A binder for the DUF393 domain-containing protein of Rothia terrae faces a surface of mixed chemistry. Aromatic and aliphatic side chains lie among acidic and basic ones, so covering the nonpolar patches risks stripping water from a charge without giving it a partner.

The target sequence is: MKPAFTGALLYDPDCGFCQKCASFAQRHFDLIAEIAPAYPDDLVAYRIDRGRFARAIPYVTEERQLAYGALAIGLALKTSHRRLIRGLGAVLISTPVRPIAERVYDWVSRNRYRMPGASDSCAL

The starting design, a 92-residue helical minibinder, is: PHLPADPSFEEIMKANRELLRRMVVIMFAVDEGEVKREDAAELLRFARELIAHMEAFAKRTKDEFYRRRVRKSIARARRFEEYFEELDALLA

Predicted starting complex, target first:
Amino acid sequence: MKPAFTGALLYDPDCGFCQKCASFAQRHFDLIAEIAPAYPDDLVAYRIDRGRFARAIPYVTEERQLAYGALAIGLALKTSHRRLIRGLGAVLISTPVRPIAERVYDWVSRNRYRMPGASDSCAL
Amino acid sequence: PHLPADPSFEEIMKANRELLRRMVVIMFAVDEGEVKREDAAELLRFARELIAHMEAFAKRTKDEFYRRRVRKSIARARRFEEYFEELDALLA
């Protein structure tokens, strides 16, 4: 069977910050890859580590391999119709930049529930 | 999908996000060999009903931005429909 999409960046719909980031990406990055909601509990039976998903956004490749965090974001950006966004993705996952990008990502991820929009999720 | 007769743009987009969520789950289930035929048939029905609602919305809306967004969603939903048809046939 042919895969239904080139790749998918998965976000937790119960995370308000994650939803805002997903909406921003959908409006501005013009990605071929899908930005899809995924509840960690729905996928834990299928090889997705719930703990890893909670700490870092996953990207599912066309070959159904998993990437996380800054790597996941860079791979998704490389599917953009826009050359600038593709270039940004390539730089993000490059060998000299990636360790720095992973650290920045980790900081954002640890603080995502304190970002604008997160209070809607916490209030629920 | 649980949609009223004339769903709003937001209701349509919410249903599209649900279709995407189900697509991701089913693709992983296929990799593990855990897909049942009734699941494929249900997804196919869901996609077809959503496409019908989206096509009707695209005809009635006055907002060109909404129409463009919905047409992109229709194209995606038709690709998912094709996938579900193949899956249903394989599980027959």

Its first helix lies across the target's Phe5 and Tyr46, while its third runs past Glu34 and the N-terminus. Each round edits the parent sequence, meaning the best design so far. All structures and binding outcomes here come from prediction, and none has been measured.

The first round makes the edit R17K, and predicted binding is essentially unchanged. Arginine and lysine alike only graze the target's Tyr11 and Pro37, so the exchange has little to disturb. The parent sequence stays.

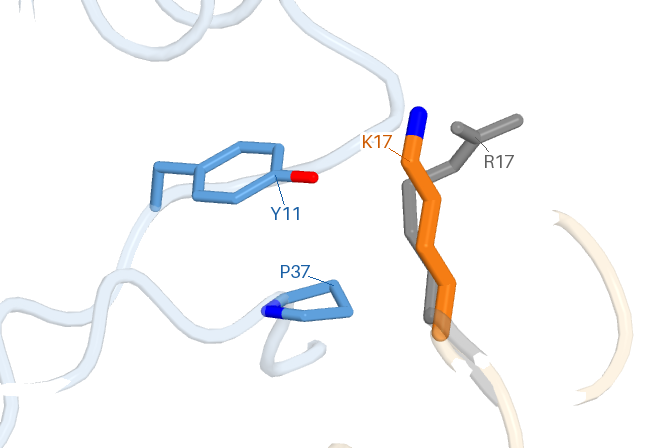
R17K beside target Tyr11 and Pro37, with the old side chain gray, the new one orange and target residues blue. Each close-up shows one of several predicted models, with close polar atoms joined by dashes; the description keeps to bonds found in a majority of the models.

With E32Q and A52P, the modelled interface improves. In the first helix, binder Glu32 packs on target Tyr46 and forms a salt bridge with Arg47; glutamine instead hydrogen-bonds to the Ala45 backbone and rests against Arg47. Position 52, in the second helix, makes no lasting contact as either residue. Elsewhere, binder Lys72 gains a salt bridge to target Asp30. The credit cannot be divided, and both edits enter the parent sequence.

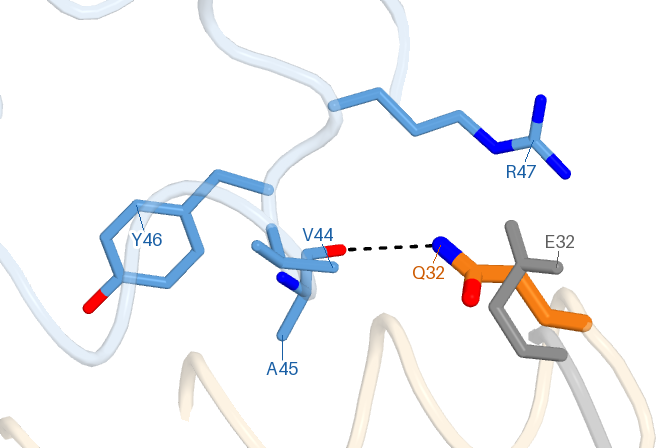
E32Q with target Ala45, Tyr46 and Arg47.

Next come R21E and E86D, and predicted affinity decreases sharply. No reliable pose emerges. Binder Arg21 normally pairs with target Asp42, whereas Glu86 only brushes Met1, so placing an acid opposite Asp42 is the likelier cause. Both edits are dropped.

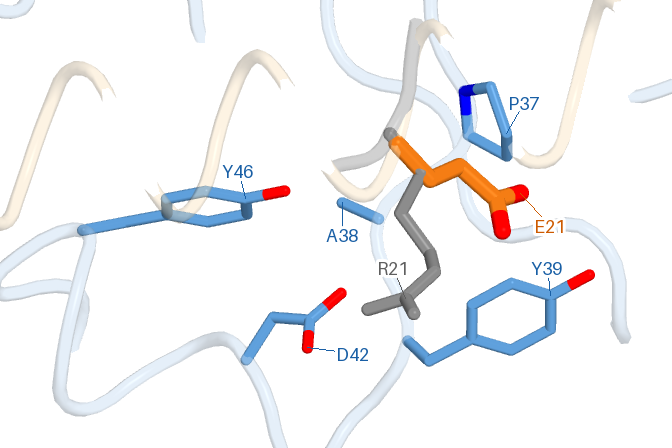
R21E laid onto the earlier pose, near target Tyr39 and Asp42.

The edit K72R, in the third helix, greatly reduces predicted binding. Arginine keeps the salt bridge to target Asp30 and adds packing and a hydrogen bond with His81. These contacts do not explain the loss, and lysine stays.

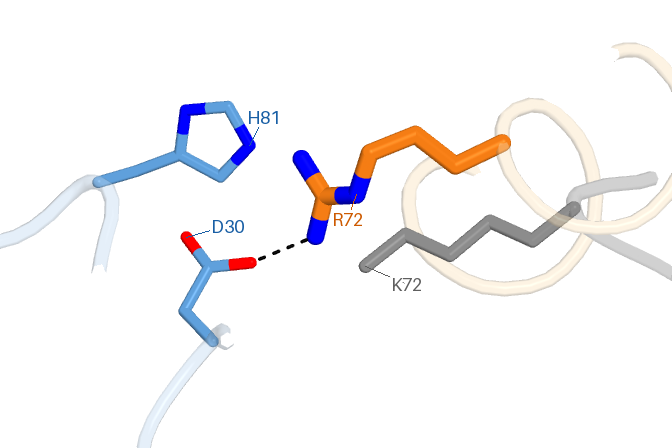
K72R with target Asp30 and His81.

When F28N is paired with F80M, the modelled interface deteriorates. The ring of binder Phe28 covers target Ala45, Tyr46, Val60 and Arg64; asparagine offers hydrogen bonds to the Ala45 backbone and Arg64 in a shifted pose. Met80 loses the packing that phenylalanine makes on target Ala4 and Phe5. The new polar contacts apparently cannot repay the loss of two rings, and neither edit is kept.

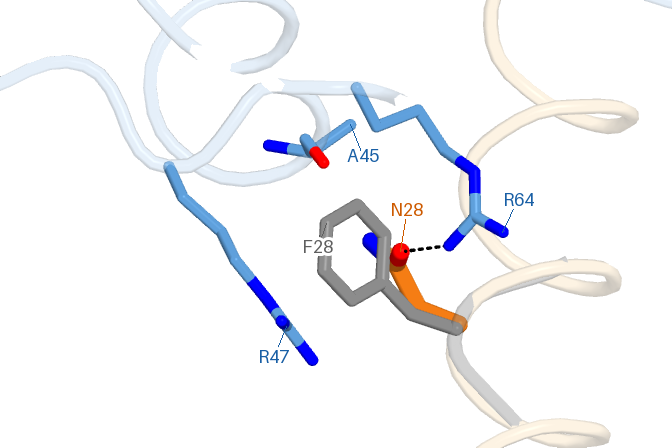
F28N with target Ala45, Arg47 and Arg64, the old binder laid onto the new pose.

D31W and E86K leave predicted binding about the same. Binder Trp31 gives up aspartate's salt bridge to target Arg64 but packs against that residue and Val60, perhaps an even trade. Position 86 remains marginal to target Met1 despite its reversed charge. The parent sequence stands.

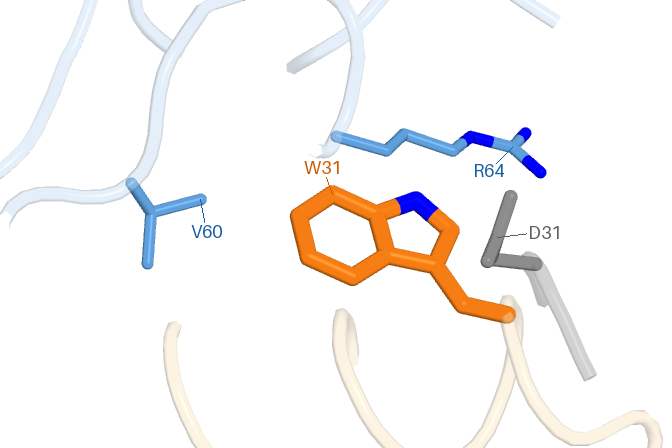
D31W with target Val60 and Arg64.

After M13Y and Q32T, predicted affinity decreases. Binder Tyr13 loses methionine's faint contact with target Leu124. Threonine at 32, probably too short, holds neither the Ala45 backbone nor Arg47, and nearby binder Val25 loses its packing on target Asp42 and Tyr46. The pair is discarded.

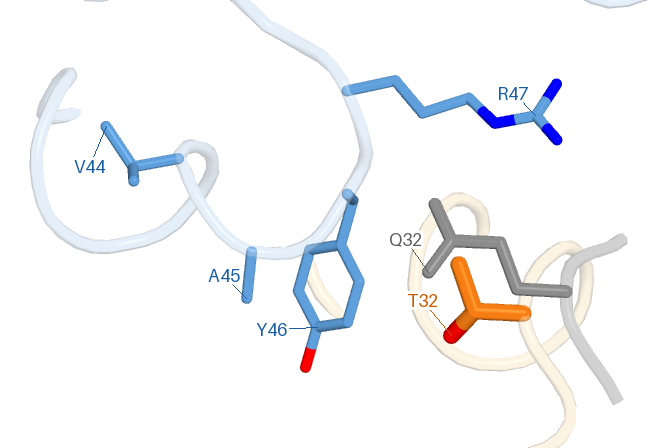
Q32T near target Ala45 and Arg47.

The following round combines F28P with E86V, and the modelled interface deteriorates severely. The binder has no dependable placement. Proline removes the aromatic ring and the backbone NH that the first helix needs, making it a stronger suspect than the peripheral edit at 86. Neither is retained.

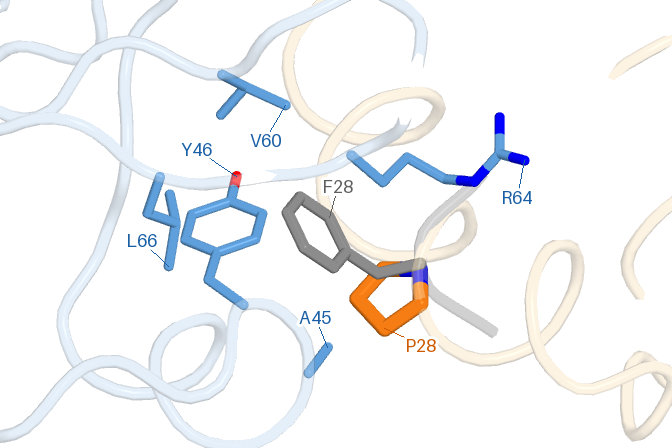
F28P laid onto the earlier pose, near target Tyr46, Val60 and Arg64.

Predicted binding under F28V and L90F is much reduced. Binder Val28 touches target Phe5 and Tyr46 but no longer reaches Ala45, Val60 or Arg64, while Phe90 adds Lys2 to leucine's contact with Met1. Hydrophobicity alone may be insufficient at 28, although the second edit clouds that inference. Both are set aside.

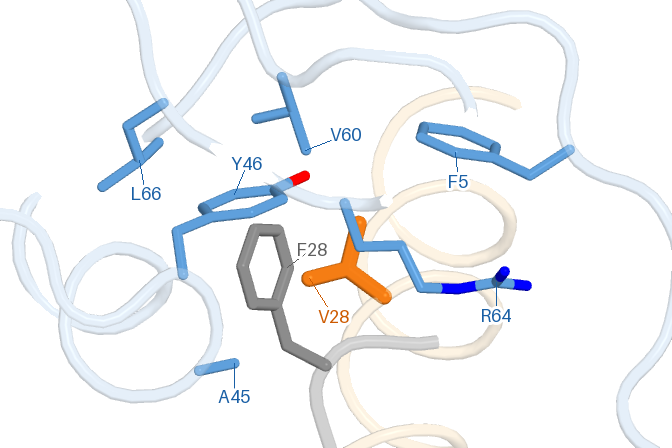
F28V with target Phe5, Tyr46, Val60 and Arg64.

With M27E alone, predicted affinity increases. Methionine at this first-helix position packs on target Pro3, Phe5 and Arg64. Glutamate preserves that packing as the pose shifts, and adds hydrogen bonds to the backbone of Ala4 and Phe5 and a salt bridge to Arg64. Backbone NH groups and a positive side chain make natural partners for a carboxylate, which probably accounts for the gain. Glu27 joins the parent sequence.

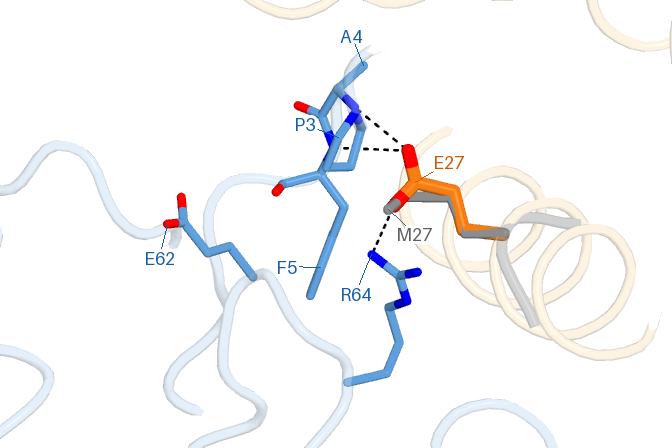
M27E with target Pro3, Ala4, Phe5 and Arg64, the old binder laid onto the new pose.

P7A and Q32E follow, and predicted binding is improved. Position 7, in a binder loop, has no stable target contact before or after. In the shifted pose Gln32 only skims target Arg47, and restoring glutamate recovers the salt bridge. This plausible source of the gain suggests that a position's preference can depend on the pose. Both edits are carried forward.

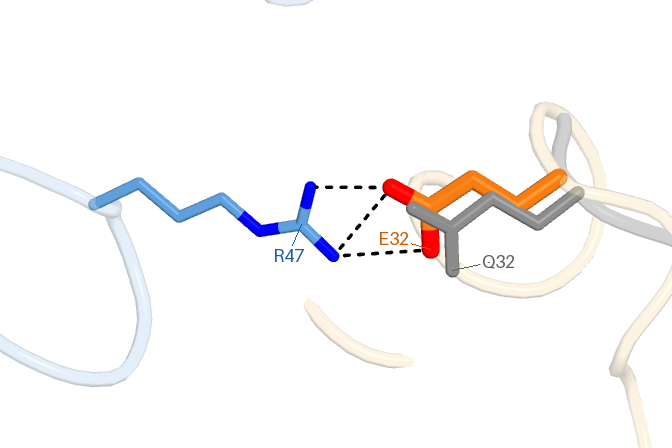
Q32E with target Arg47.

On introducing R21N and F65L, the modelled interface deteriorates markedly. Binder Asn21 replaces the salt bridge to target Asp42 with hydrogen bonds to Asp42 and Tyr46. In the third helix, Leu65 scarcely reaches target Arg27, whereas phenylalanine packs on both Gln26 and Arg27. The pose moves, either loss could be responsible, and the parent sequence is retained.

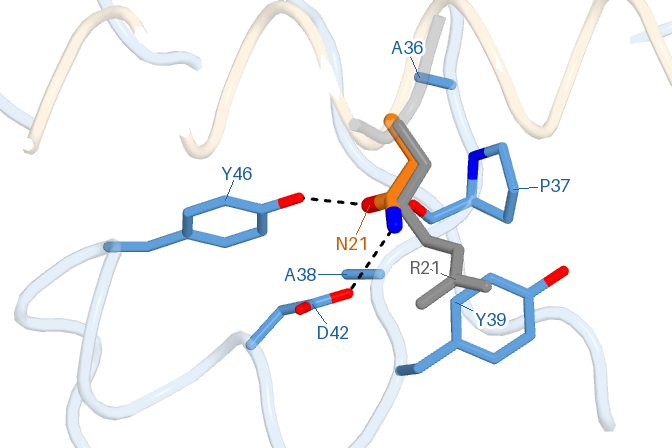
R21N with target Tyr39, Asp42 and Tyr46, the old binder laid onto the new pose.

E32D with R79L makes no appreciable difference to predicted affinity. Binder Asp32 still pairs with target Arg47. Leu79 keeps arginine's packing on target Ala4, losing the Thr6 contact and a hydrogen bond to the Pro3 backbone but also removing a positive charge near Lys2. These effects may cancel, and the edits are not adopted.

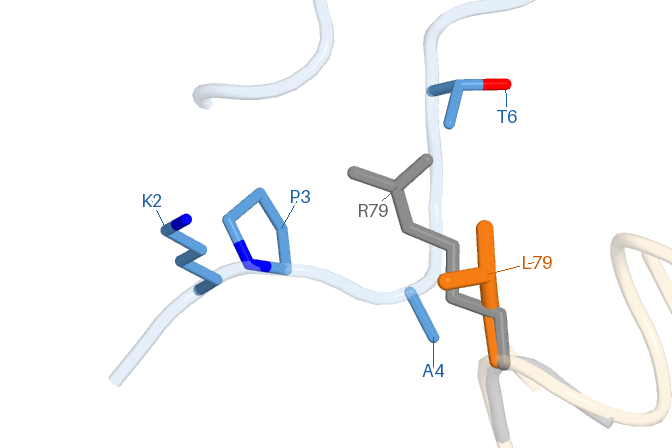
R79L with target Lys2, Pro3, Ala4 and Thr6.

For L20M and F28M, predicted binding is reduced. Binder Met20 keeps leucine's contact with target Glu34 but loses Phe5, and Met28 holds Arg47 and Arg64 but loses Tyr46. Each flexible chain thus abandons an aromatic partner, a likely cost. Leu20 and Phe28 remain.

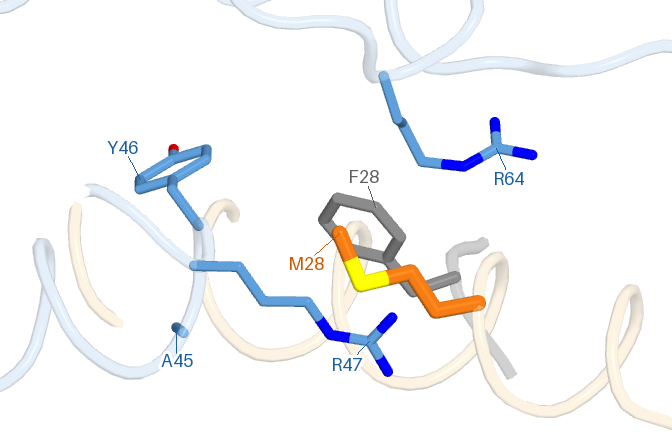
F28M near target Tyr46, Arg47 and Arg64.

The pair R79A and F80L brings a large decrease in predicted affinity. Binder Ala79 loses arginine's hold on target Pro3 and Thr6 and only grazes Ala4, while Leu80 still packs on Ala4. Since leucine was tolerated at 79, the trouble may be lost bulk there, the missing ring at 80, or both. The variant is dropped.

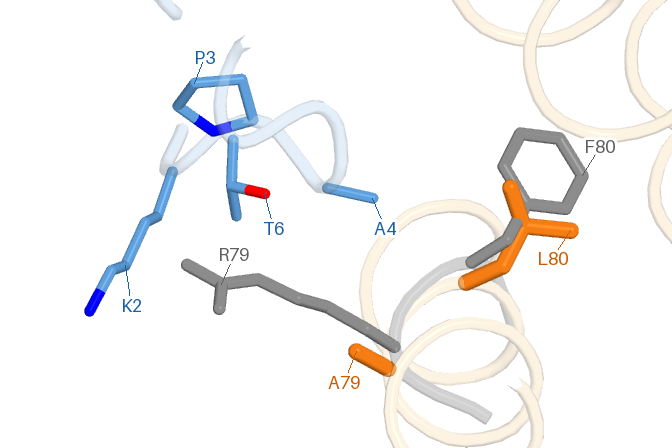
R79A and F80L with target Lys2, Pro3, Ala4 and Thr6.

With R21K and R76Y, the modelled interface deteriorates greatly. Binder Lys21 preserves the salt bridge to target Asp42, but Tyr76, in the third helix, forfeits the one to Glu34 and packs on Thr6 instead. That broken pair is the more visible defect, though lysine is not cleared. Both arginines stay.

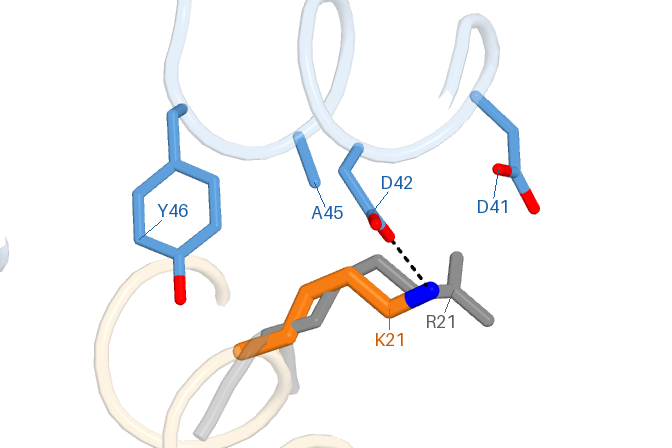
R21K with target Asp42, Ala45 and Tyr46.

E27Q, made alone, leaves predicted binding greatly reduced. Glutamine keeps the hydrogen bond to the target's Ala4 backbone but loses the one to Phe5 and the salt bridge to Arg64, and the pose shifts. Because the two side chains are so similar in size, the result points to a need for the carboxylate itself. Glutamate is kept.

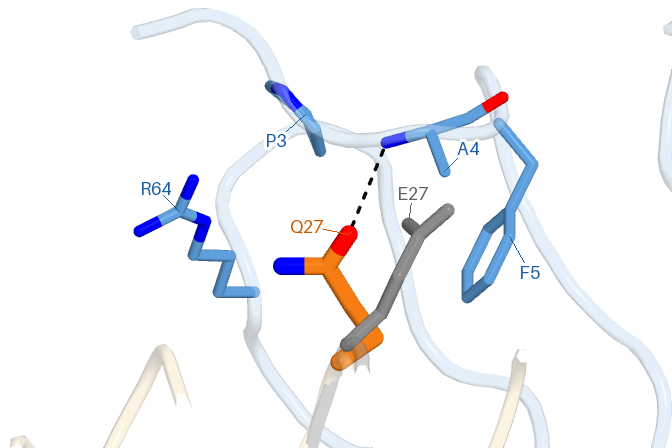
E27Q with target Pro3, Ala4, Phe5 and Arg64, the old binder laid onto the new pose.

After E10D, predicted binding is effectively unchanged. Binder Glu10, early in the first helix, only brushes target Ala123, so losing that contact seems to cost little. The parent sequence stays.

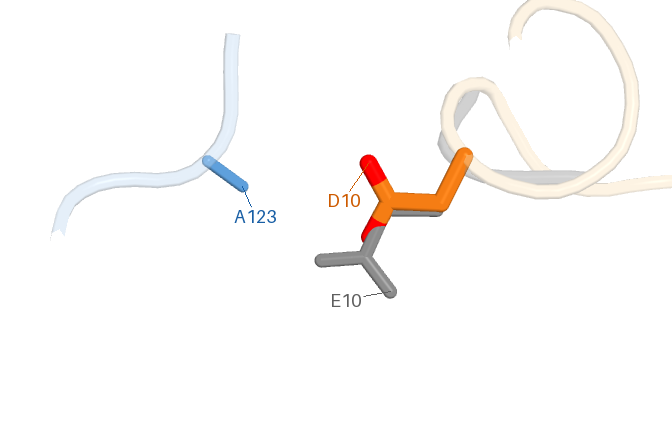
E10D near target Ala123.

The best design is the parent sequence formed by P7A and Q32E. It differs from the start by P7A, M27E and A52P, position 32 having returned to glutamate. Its interface is modelled with confidence, and its predicted binding is greatly improved over the start.

Its sequence is: PHLPADASFEEIMKANRELLRRMVVIEFAVDEGEVKREDAAELLRFARELIPHMEAFAKRTKDEFYRRRVRKSIARARRFEEYFEELDALLA

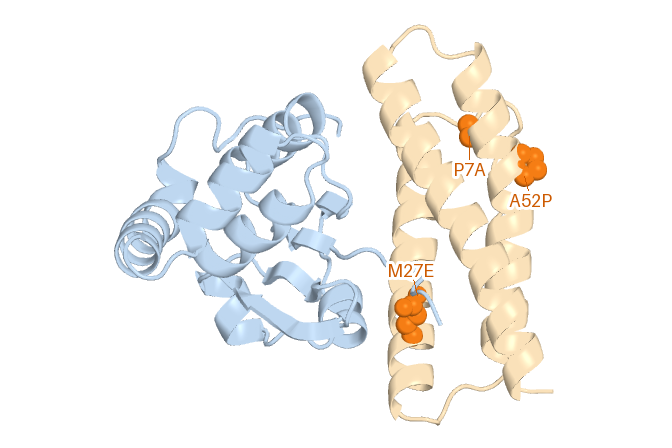
The final complex, with the target pale blue, the binder pale orange and side chains that differ from the start as orange spheres.

For this target, the predictions most clearly favor glutamate at binder position 27, where it meets target Arg64 and the backbone of Ala4 and Phe5. Methionine and glutamine both fare worse. Around it, they favor binder Phe28 against target Tyr46, Leu20 against Phe5, and rings at 65 and 80 against Gln26 and Ala4 respectively. They also favor charge pairs, with binder Arg21 facing target Asp42, Arg76 facing Glu34, and either acid at 32 facing Arg47 in the final pose. These further preferences rest on paired edits and are less certain.

The predictions argue against an acid at binder position 21, proline or smaller side chains at 28, and trimming 79 and 80 together. They also prefer lysine to arginine at 72, for reasons the contacts leave unclear. Binder positions 10, 17, 31 and 86 tolerate at least some substitution with little change in predicted binding.